# Substitutions in an antibody Fv modelled against a chagasin-domain protein

The target was a proteinase inhibitor I42 chagasin domain-containing protein from Methanomicrobiales, possibly a single domain of it: MAILLAACILGAGCVTPEQEPGEYQFNETDSGRTVPLVEGSTIVIRLEENPTTGYLWNATVSGGLEIVDDRFEPSDTSGQLVGSGGIREWTLKAVERGDAAFAAVYHRPWEPVTGTEETFTMAFTIE

Starting antibody Fv: VH: EVQLVESGGGLVQPGGSLRLSCAASEFTVSDYAMSWVRQAPGKGLEWVSVIWAGDITDYADSVKGRFTISRDSSKNTLYLQMNSLRAEDTAVYYCARADEYYALDYWGQGTLVTVSS VL: DIQMTQPPSPLFASVGDRVTITCRASQSISNYLAWYQQKPGKAPKLLIYKASSLQSGVPSRFSGSGSETEFTLTISSLQPDDFATYYCQQGYHKRFTFGQGTKVEIK

Predicted starting complex, target first:
């Protein structure tokens, strides 16, 4: 039924859908998305990283996001592959309403950023 | 339990050479950035060298051109080849493993190198 | 090229004191700063990584703070076991550079 448009068009009965409180989890496949959130939500971002090469995700946030933790989960199969890596994980908190973003660049900190590096970005609309 | 065991220290004359070894257990040495750090008697910690994956290396200016860091994955061992030794190279030499935050989370017991006539 | 600067030794303190040790980097190192404790005749022991994260098995009276170029190690209530030398270290810029160390001695 096309009532989805009617609910949003009418305005009086179209309240902004609230995201359920809770934890949201994202990975590389989510880069470029814009996601609505409710203030107080927790966001977990998990990206592949191999720090043995000197490469790290350099992450920044803007707006009402706060990075409250980051950690690295090594591969469980230690000793099987040379130069094994793992997952870099950030835990973020939506602490203020408004537009917010998470952006990360995968590079060696001692090498200049050239604009050709692998990147990850997400935008958030915090209610 | 992760262990690092240094060996190869000793007394050597100025101009001499020495090779230090650092045997690793419970982890694969090529999976981590590895470092040598030294401490002269009564002095602070001085970083000496690092080896990253892909054999990218760097050295403190005081040892560049004289020392060579390497590793042998088949023996799970880190090495420091020290040539043209000087009295100021006298120190306890530690090998250490870097974690993913580039903190040195495991250290060996150290091996003493004395450069003296 | 990164220089790490700590206060000169010794730093005199009494049991129960709140002790702070600062570390300044000559360039930004983000939060890739570690703190070590060393006692005579022993290898250094990692206390703090990521500027503020406590290593497993380290007492909660130790804490770290700061980012970019200015960092602080705090001992909230100094215990007899805490008289030692403390080093900061950066690993962000290819090399693993240490401060010169700060020895905490009994007043």
């Amino acid at each position: 039924m096309a009532i989805l448009l009617a609910a949003c068009i009418l305005g009086a009965g179209c309240v902004t859908p609230e995201q359920e409180p809770g934890e949201y989890q994202f990975n590389e496949t989510d880069s470029g998305r814009t996601v609505p959130l409710v203030e107080g939500s927790t966001i977990v971002i998990r990206l592949e990283e191999n720090p043995t090469t000197g490469y790290l995700w350099n992450a920044t946030v803007s707006g009402g996001l706060e990075i409250v933790d980051d950690r690295f989960e090594p591969s469980d199969t230690s000793g099987q592959l040379v130069g094994s890596g793992g997952i870099r994980e950030w835990t973020l908190k939506a602490v203020e309403r408004g537009d917010a973003a998470f952006a990360a660049v995968y590079h060696r900190p001692w090498e200049p950023v050239t604009g050709t590096e692998e990147t990850f970005t997400m935008a958030f609309t915090i209610e | 339990e992760v262990q690092l065991v240094e060996s190869g220290g000793g007394l050597v004359q100025p101009g001499g050479s020495l090779r230090l070894s650092c045997a690793a257990s419970e982890f694969t040495v090529s999976d981590y950035a590895m470092s040598w750090v030294r401490q002269a008697p009564g002095k602070g910690l001085e970083w000496v060298s690092v080896i990253w994956a892909g054999d990218i290396t760097d050295y403190a200016d005081s040892v560049k051109g004289r020392f060579t860091i390497s590793r042998d994955s088949s023996k799970n061992t880190l090495y420091l080849q020290m040539n043209s030794l000087r009295a100021e190279d006298t120190a306890v030499y530690y090998c250490a493993r870097a974690d993913e935050y580039y903190a040195l989370d495991y250290w060996g017991q150290g091996t003493l190198v004395t450069v003296s006539s | 090229d990164i220089q790490m600067t700590q206060p000169p030794s010794p730093l005199f303190a009494s049991v129960g004191d709140r002790v702070t040790i600062t570390c300044r980097a000559s360039q930004s190192i983000s939060n890739y700063l570690a703190w070590y404790q060393q006692k005579p005749g022993k290898a250094p022991k990692l206390l703090i990584y990521k500027a503020s994260s406590l290593q497993s098995g380290v007492p909660s009276r130790f804490s770290g703070s700061g980012s970019e170029t200015e960092f602080t190690l705090t001992i909230s209530s100094l215990q007899p076991d805490d008289f030692a030398t403390y080093y900061c270290q950066q690993g962000y810029h290819k090399r693993f550079t240490f401060g010169q160390g700060t020895k905490v001695e009994i007043k």

The target site comprised a helical turn (P51–T53), strand segments (L56–N58, D69–F72, P74) and loop residues including G54, G79, Q80, V82, P109 and W110. Target residues carry no prefix, whereas H: and L: mark the antibody's heavy and light chains, each numbered sequentially. All structures and binding effects were predicted from computer-generated interfaces rather than measured. Each variant was made from the best design so far, called the reference, and compared with it.

## 1. H:I56R + H:Y102H

This variant replaced an isoleucine in CDR-H2 and a tyrosine in CDR-H3. Neither had assignable contacts, because the starting design could not be placed reliably on the target. The predicted interface was likely worse than that of the reference, which was kept. The variant's placement was also uncertain, so contacts offered no explanation.

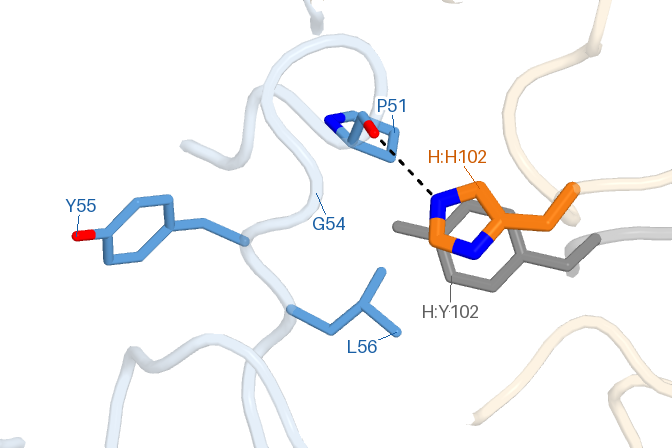
H:Y102H near target P51, G54, Y55 and L56, with the old side chain gray, the new one orange and target residues blue. Dashes in these pictures mark polar contacts in a single prediction; the text goes by what most predictions agree on, which may be fewer bonds.

## 2. H:Y102M + L:Y92K

Tyrosines in CDR-H3 and CDR-L3, both without known partners, became methionine and lysine. The variant was predicted to be a worse binder than the reference and was dropped. Two rings had given way to flexible chains, but no dependable model showed the consequences.

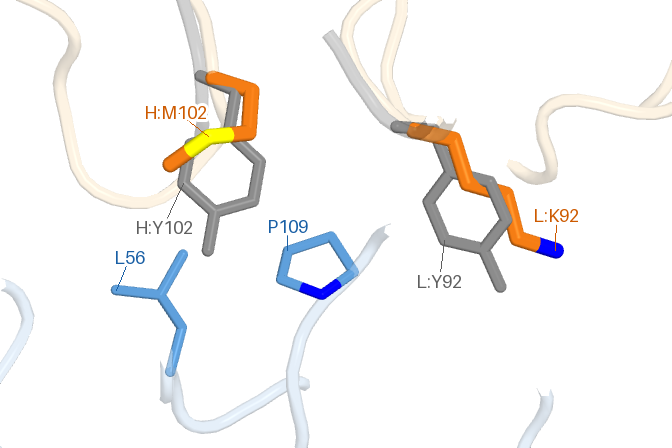
H:Y102M + L:Y92K near target L56 and P109, with the old binder superimposed on the new pose.

## 3. H:D31P + L:Y92R

Proline replaced a CDR-H1 aspartate and arginine replaced the CDR-L3 tyrosine, again at positions with undefined contacts. Introducing the pair brought a decline in predicted binding, and neither was retained. The binding mode remained unresolved, as did the cause.

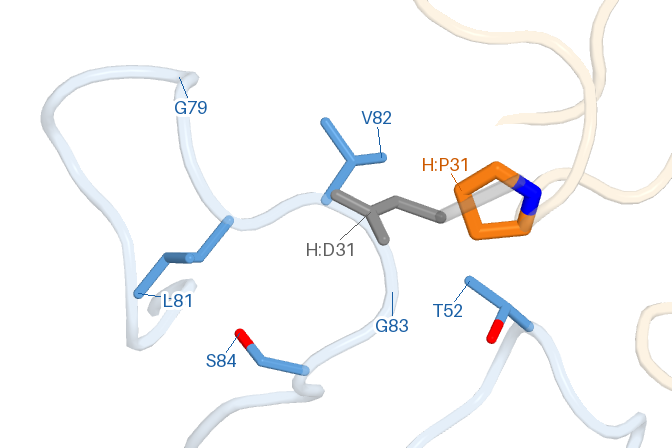
H:D31P near target T52, G79, V82 and G83.

## 4. H:Y102S + L:Y32L

Tyrosines in CDR-H3 and CDR-L1, with no established contacts, became a small serine and an aliphatic leucine. The modelled interface was likely poorer than the reference's, so the starting design stayed. No reliable structure emerged to explain why.

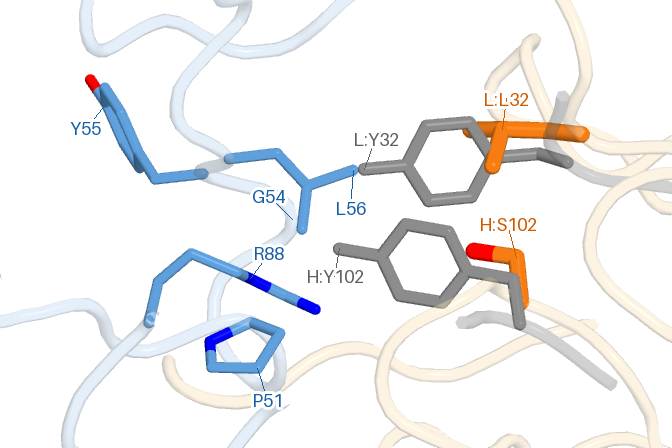
H:Y102S + L:Y32L near target P51, G54, L56 and R88.

## 5. H:E100Y + L:S30R

A CDR-H3 glutamate became tyrosine and a CDR-L1 serine became arginine; neither original had a defined partner. The variant was predicted to be a far better binder and became the reference.

The antibody now adopted a well-defined position. H:Y100 lay against P51, T52, F72 and P74, while L:R30 formed a salt bridge with D70. A patch rich in proline and phenylalanine plausibly suited an aromatic ring better than a carboxylate, which is costly to remove from water. The new charge pair may also have contributed.

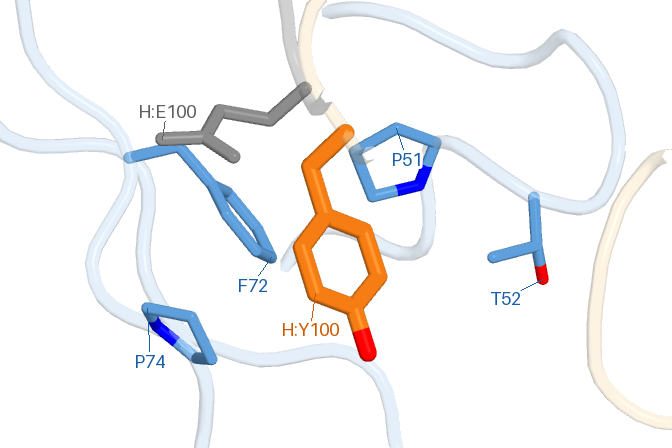
H:E100Y beside target P51, T52, F72 and P74.

## 6. H:Y32V + L:Y92L

H:Y32 in CDR-H1 had rested on V82, and L:Y92 on L56 and P109. Introducing valine and leucine produced essentially no shift in predicted binding, and the reference stood. H:V32 only grazed T52, while L:L92 kept the P109 contact. Neither ring appeared essential, although opposing effects could have cancelled.

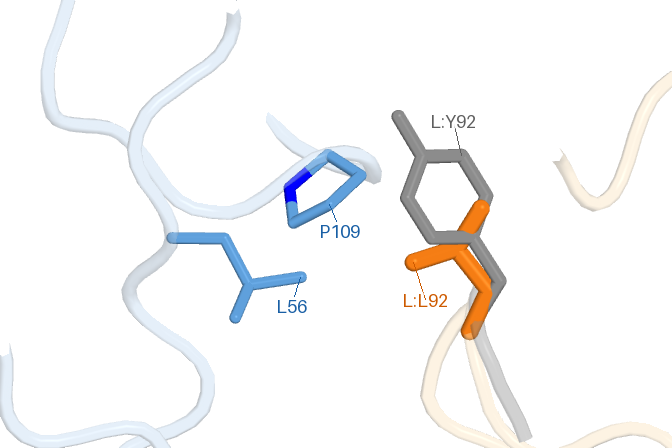
L:Y92L beside target L56 and P109.

## 7. H:D31E + L:Y92K

Glutamate replaced H:D31, which touched V82 and G83, and lysine replaced L:Y92, which touched L56 and P109. The computed interface was likely far worse than that of the reference, and the pair was discarded.

H:E31 kept both neighbours and added a backbone hydrogen bond to T52. L:K92 retained only P109, and L:Y32 lost its hydrogen bond to R88. Because leucine at L:92 had also given up L56 without evident harm, placing a charge beside a nonpolar surface was a plausible cause, though not an isolated one.

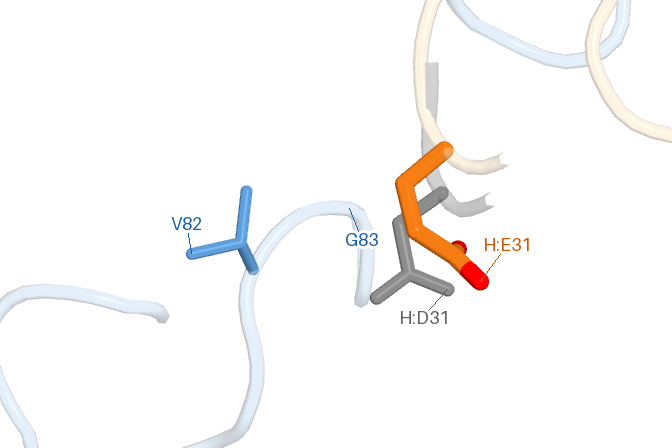
H:D31E beside target V82 and G83.

## 8. H:W52L + H:Y100E

H:W52 in CDR-H2, which lay against G54 and W110, became leucine. H:Y100, which covered P51, T52, F72 and P74, reverted to glutamate. The variant was predicted to bind far worse than the reference and was rejected. It could no longer be positioned reliably, even with L:R30 present, suggesting that one or both aromatic residues anchored the complex.

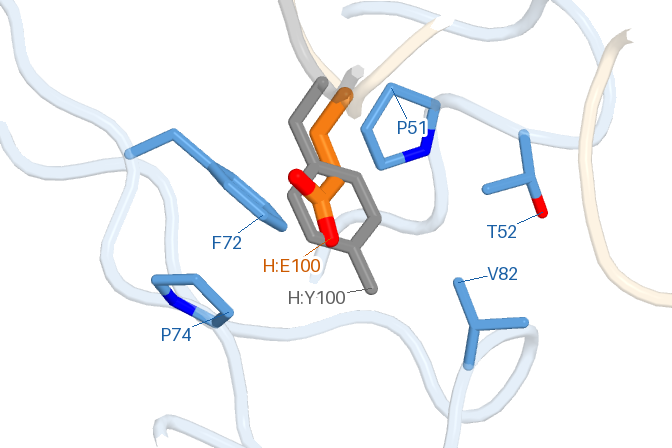
H:Y100E near target P51, T52, F72 and P74.

## 9. H:W52I + L:K94R

H:W52 was changed to isoleucine, and L:K94 in CDR-L3, which likewise contacted W110, to arginine. These substitutions brought a steep decline in predicted binding and were not kept. The binding mode became uncertain despite the presence of H:Y100. Since arginine preserved the positive charge, loss of the broad tryptophan ring was the likelier cause, although it was not tested alone.

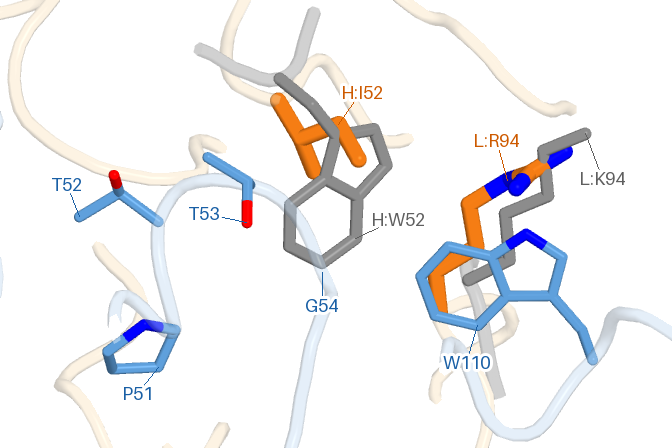
H:W52I + L:K94R near target T52, T53, G54 and W110.

## 10. H:Y101F + L:Y32E

H:Y101 in CDR-H3 had contacted F72 and hydrogen-bonded to its backbone, while L:Y32 had touched L56 and bonded to R88. With phenylalanine and glutamate in their places, the predicted interface was likely far worse, and the reference was retained.

No trustworthy placement remained. Removing the H:Y101 hydroxyl may have cost the backbone bond, and a carboxylate may have been poorly tolerated beside L56. The two effects could not be separated.

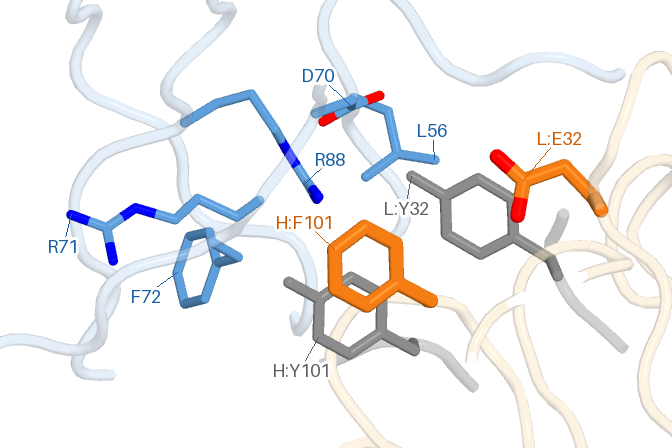
H:Y101F + L:Y32E near target L56, D70, R71, F72 and R88.

## 11. L:Y32I + L:Y92L

Both tyrosines had contacted L56, with L:Y32 also bonding to R88 and L:Y92 reaching P109. The variant carrying isoleucine and leucine was predicted to be a better binder and became the reference.

L:I32 only brushed L56, and L:L92 rested on P109. The gains appeared nearby: L:R30 lay against N58 and hydrogen-bonded to it, and L:N31 bonded to D70. Smaller nonpolar side chains may have let CDR-L1 settle against the target strands, outweighing the lost R88 bond.

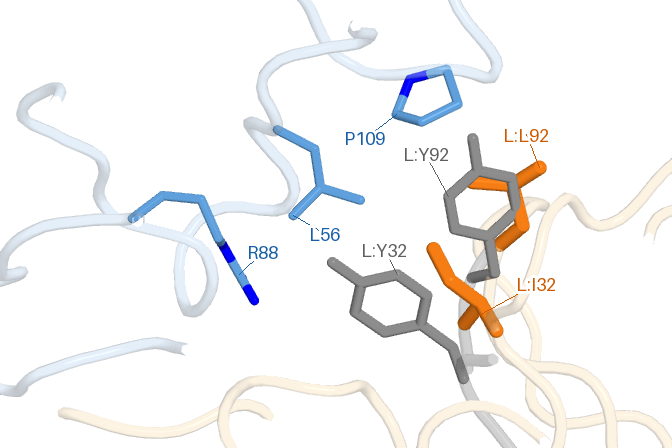
L:Y32I + L:Y92L near target L56, R88 and P109.

## 12. L:H93L + L:K94M

In CDR-L3, L:H93 had made marginal contact with W110, and L:K94 had lain against it. Introducing leucine and methionine left predicted binding about the same, so the reference was unchanged. L:L93 met P109, and L:M94 kept the W110 contact. The lysine therefore probably contributed through its hydrocarbon stem, which methionine can mimic, more than through its charge.

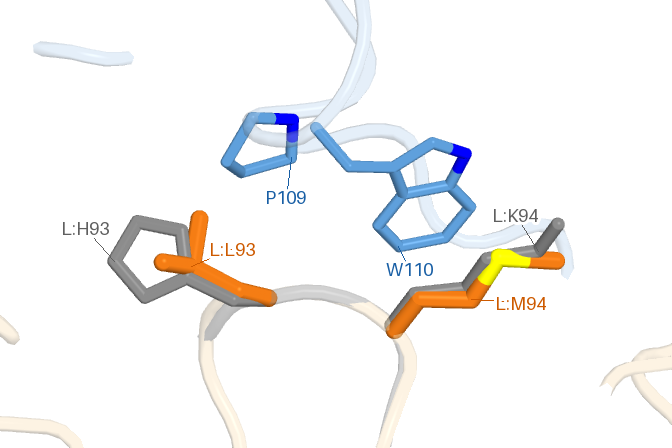
L:H93L + L:K94M beside target P109 and W110.

## 13. H:Y102M + L:R30V

H:Y102 had contacted P51 and L56 and hydrogen-bonded to the P51 backbone, while L:R30 had touched and bonded to N58. The modelled interface with methionine and valine was likely far worse than the reference's, and the variant was set aside.

H:M102 kept only nonpolar contact with P51, L:V30 found no stable partner, and L:N31 lost its bond to D70. Neither new side chain can donate a hydrogen bond, and losses on both chains probably contributed.

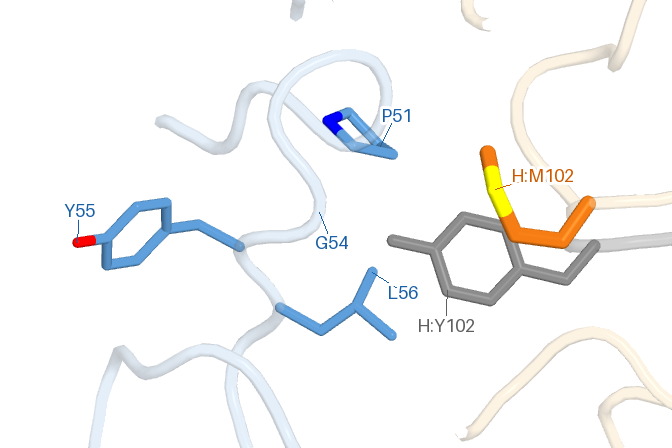
H:Y102M near target P51, G54, Y55 and L56.

## 14. H:D31G + H:Y102W

Glycine replaced H:D31, which contacted V82 and G83 and bonded to the G83 backbone. Tryptophan replaced H:Y102 at P51 and L56. The variant was predicted to bind better than the reference and was adopted.

H:W102 preserved the bond to the P51 backbone and spread across P51, G54, L56, P109 and W110. H:G31 only skimmed T52 and V82, but H:E26 gained a backbone hydrogen bond to Q80, and H:T28 bonded to the backbones of G79 and Q80. The larger ring plausibly covered more nonpolar surface, while glycine may have let CDR-H1 fit the target loop more closely. Either could account for the gain.

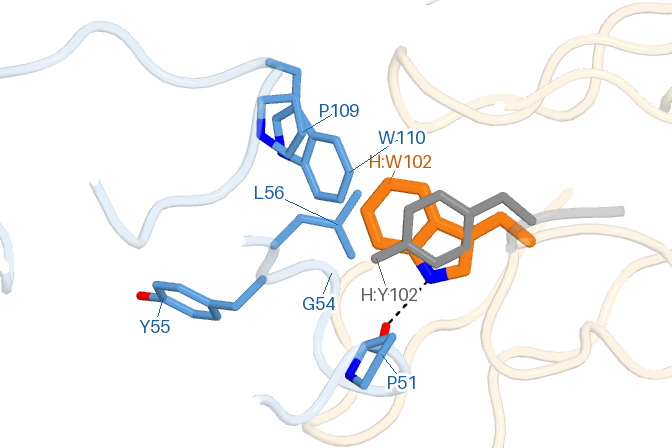
H:Y102W among target P51, G54, L56, P109 and W110.

## The resulting design and the target's preferences

The best design carried H:D31G + H:E100Y + H:Y102W + L:S30R + L:Y32I + L:Y92L. Its interface was modelled with confidence, and it was predicted to bind far better than the starting Fv.

Final sequence: VH: EVQLVESGGGLVQPGGSLRLSCAASEFTVSGYAMSWVRQAPGKGLEWVSVIWAGDITDYADSVKGRFTISRDSSKNTLYLQMNSLRAEDTAVYYCARADYYWALDYWGQGTLVTVSS VL: DIQMTQPPSPLFASVGDRVTITCRASQSIRNILAWYQQKPGKAPKLLIYKASSLQSGVPSRFSGSGSETEFTLTISSLQPDDFATYYCQQGLHKRFTFGQGTKVEIK

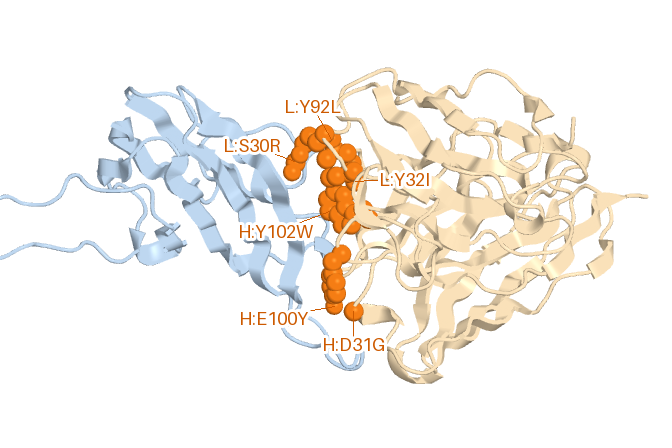
The whole final complex, with the target pale blue, the binder pale orange and side chains differing from the start as orange spheres.

Although substitutions were always paired, the predictions favored an aromatic heavy-chain core. It comprised tryptophan at H:52 against G54 and W110, tyrosine at H:100 over P51, F72 and P74, and tyrosine at H:101 bonding to the F72 backbone. At H:102, they favored a large ring able to donate a hydrogen bond to the P51 backbone.

Around this core, they favored glycine at H:31 and aliphatic residues at L:32 and L:92, with either lysine or methionine at L:94 against W110. Polar residues served the target strands: L:R30 at W57 and N58, L:N31 at D70, and L:K50 in a salt bridge with D69. The predictions argued against smaller replacements for the core aromatics, removing hydrogen-bond donors at H:101 or L:30, and placing charges at H:100, L:32 or L:92.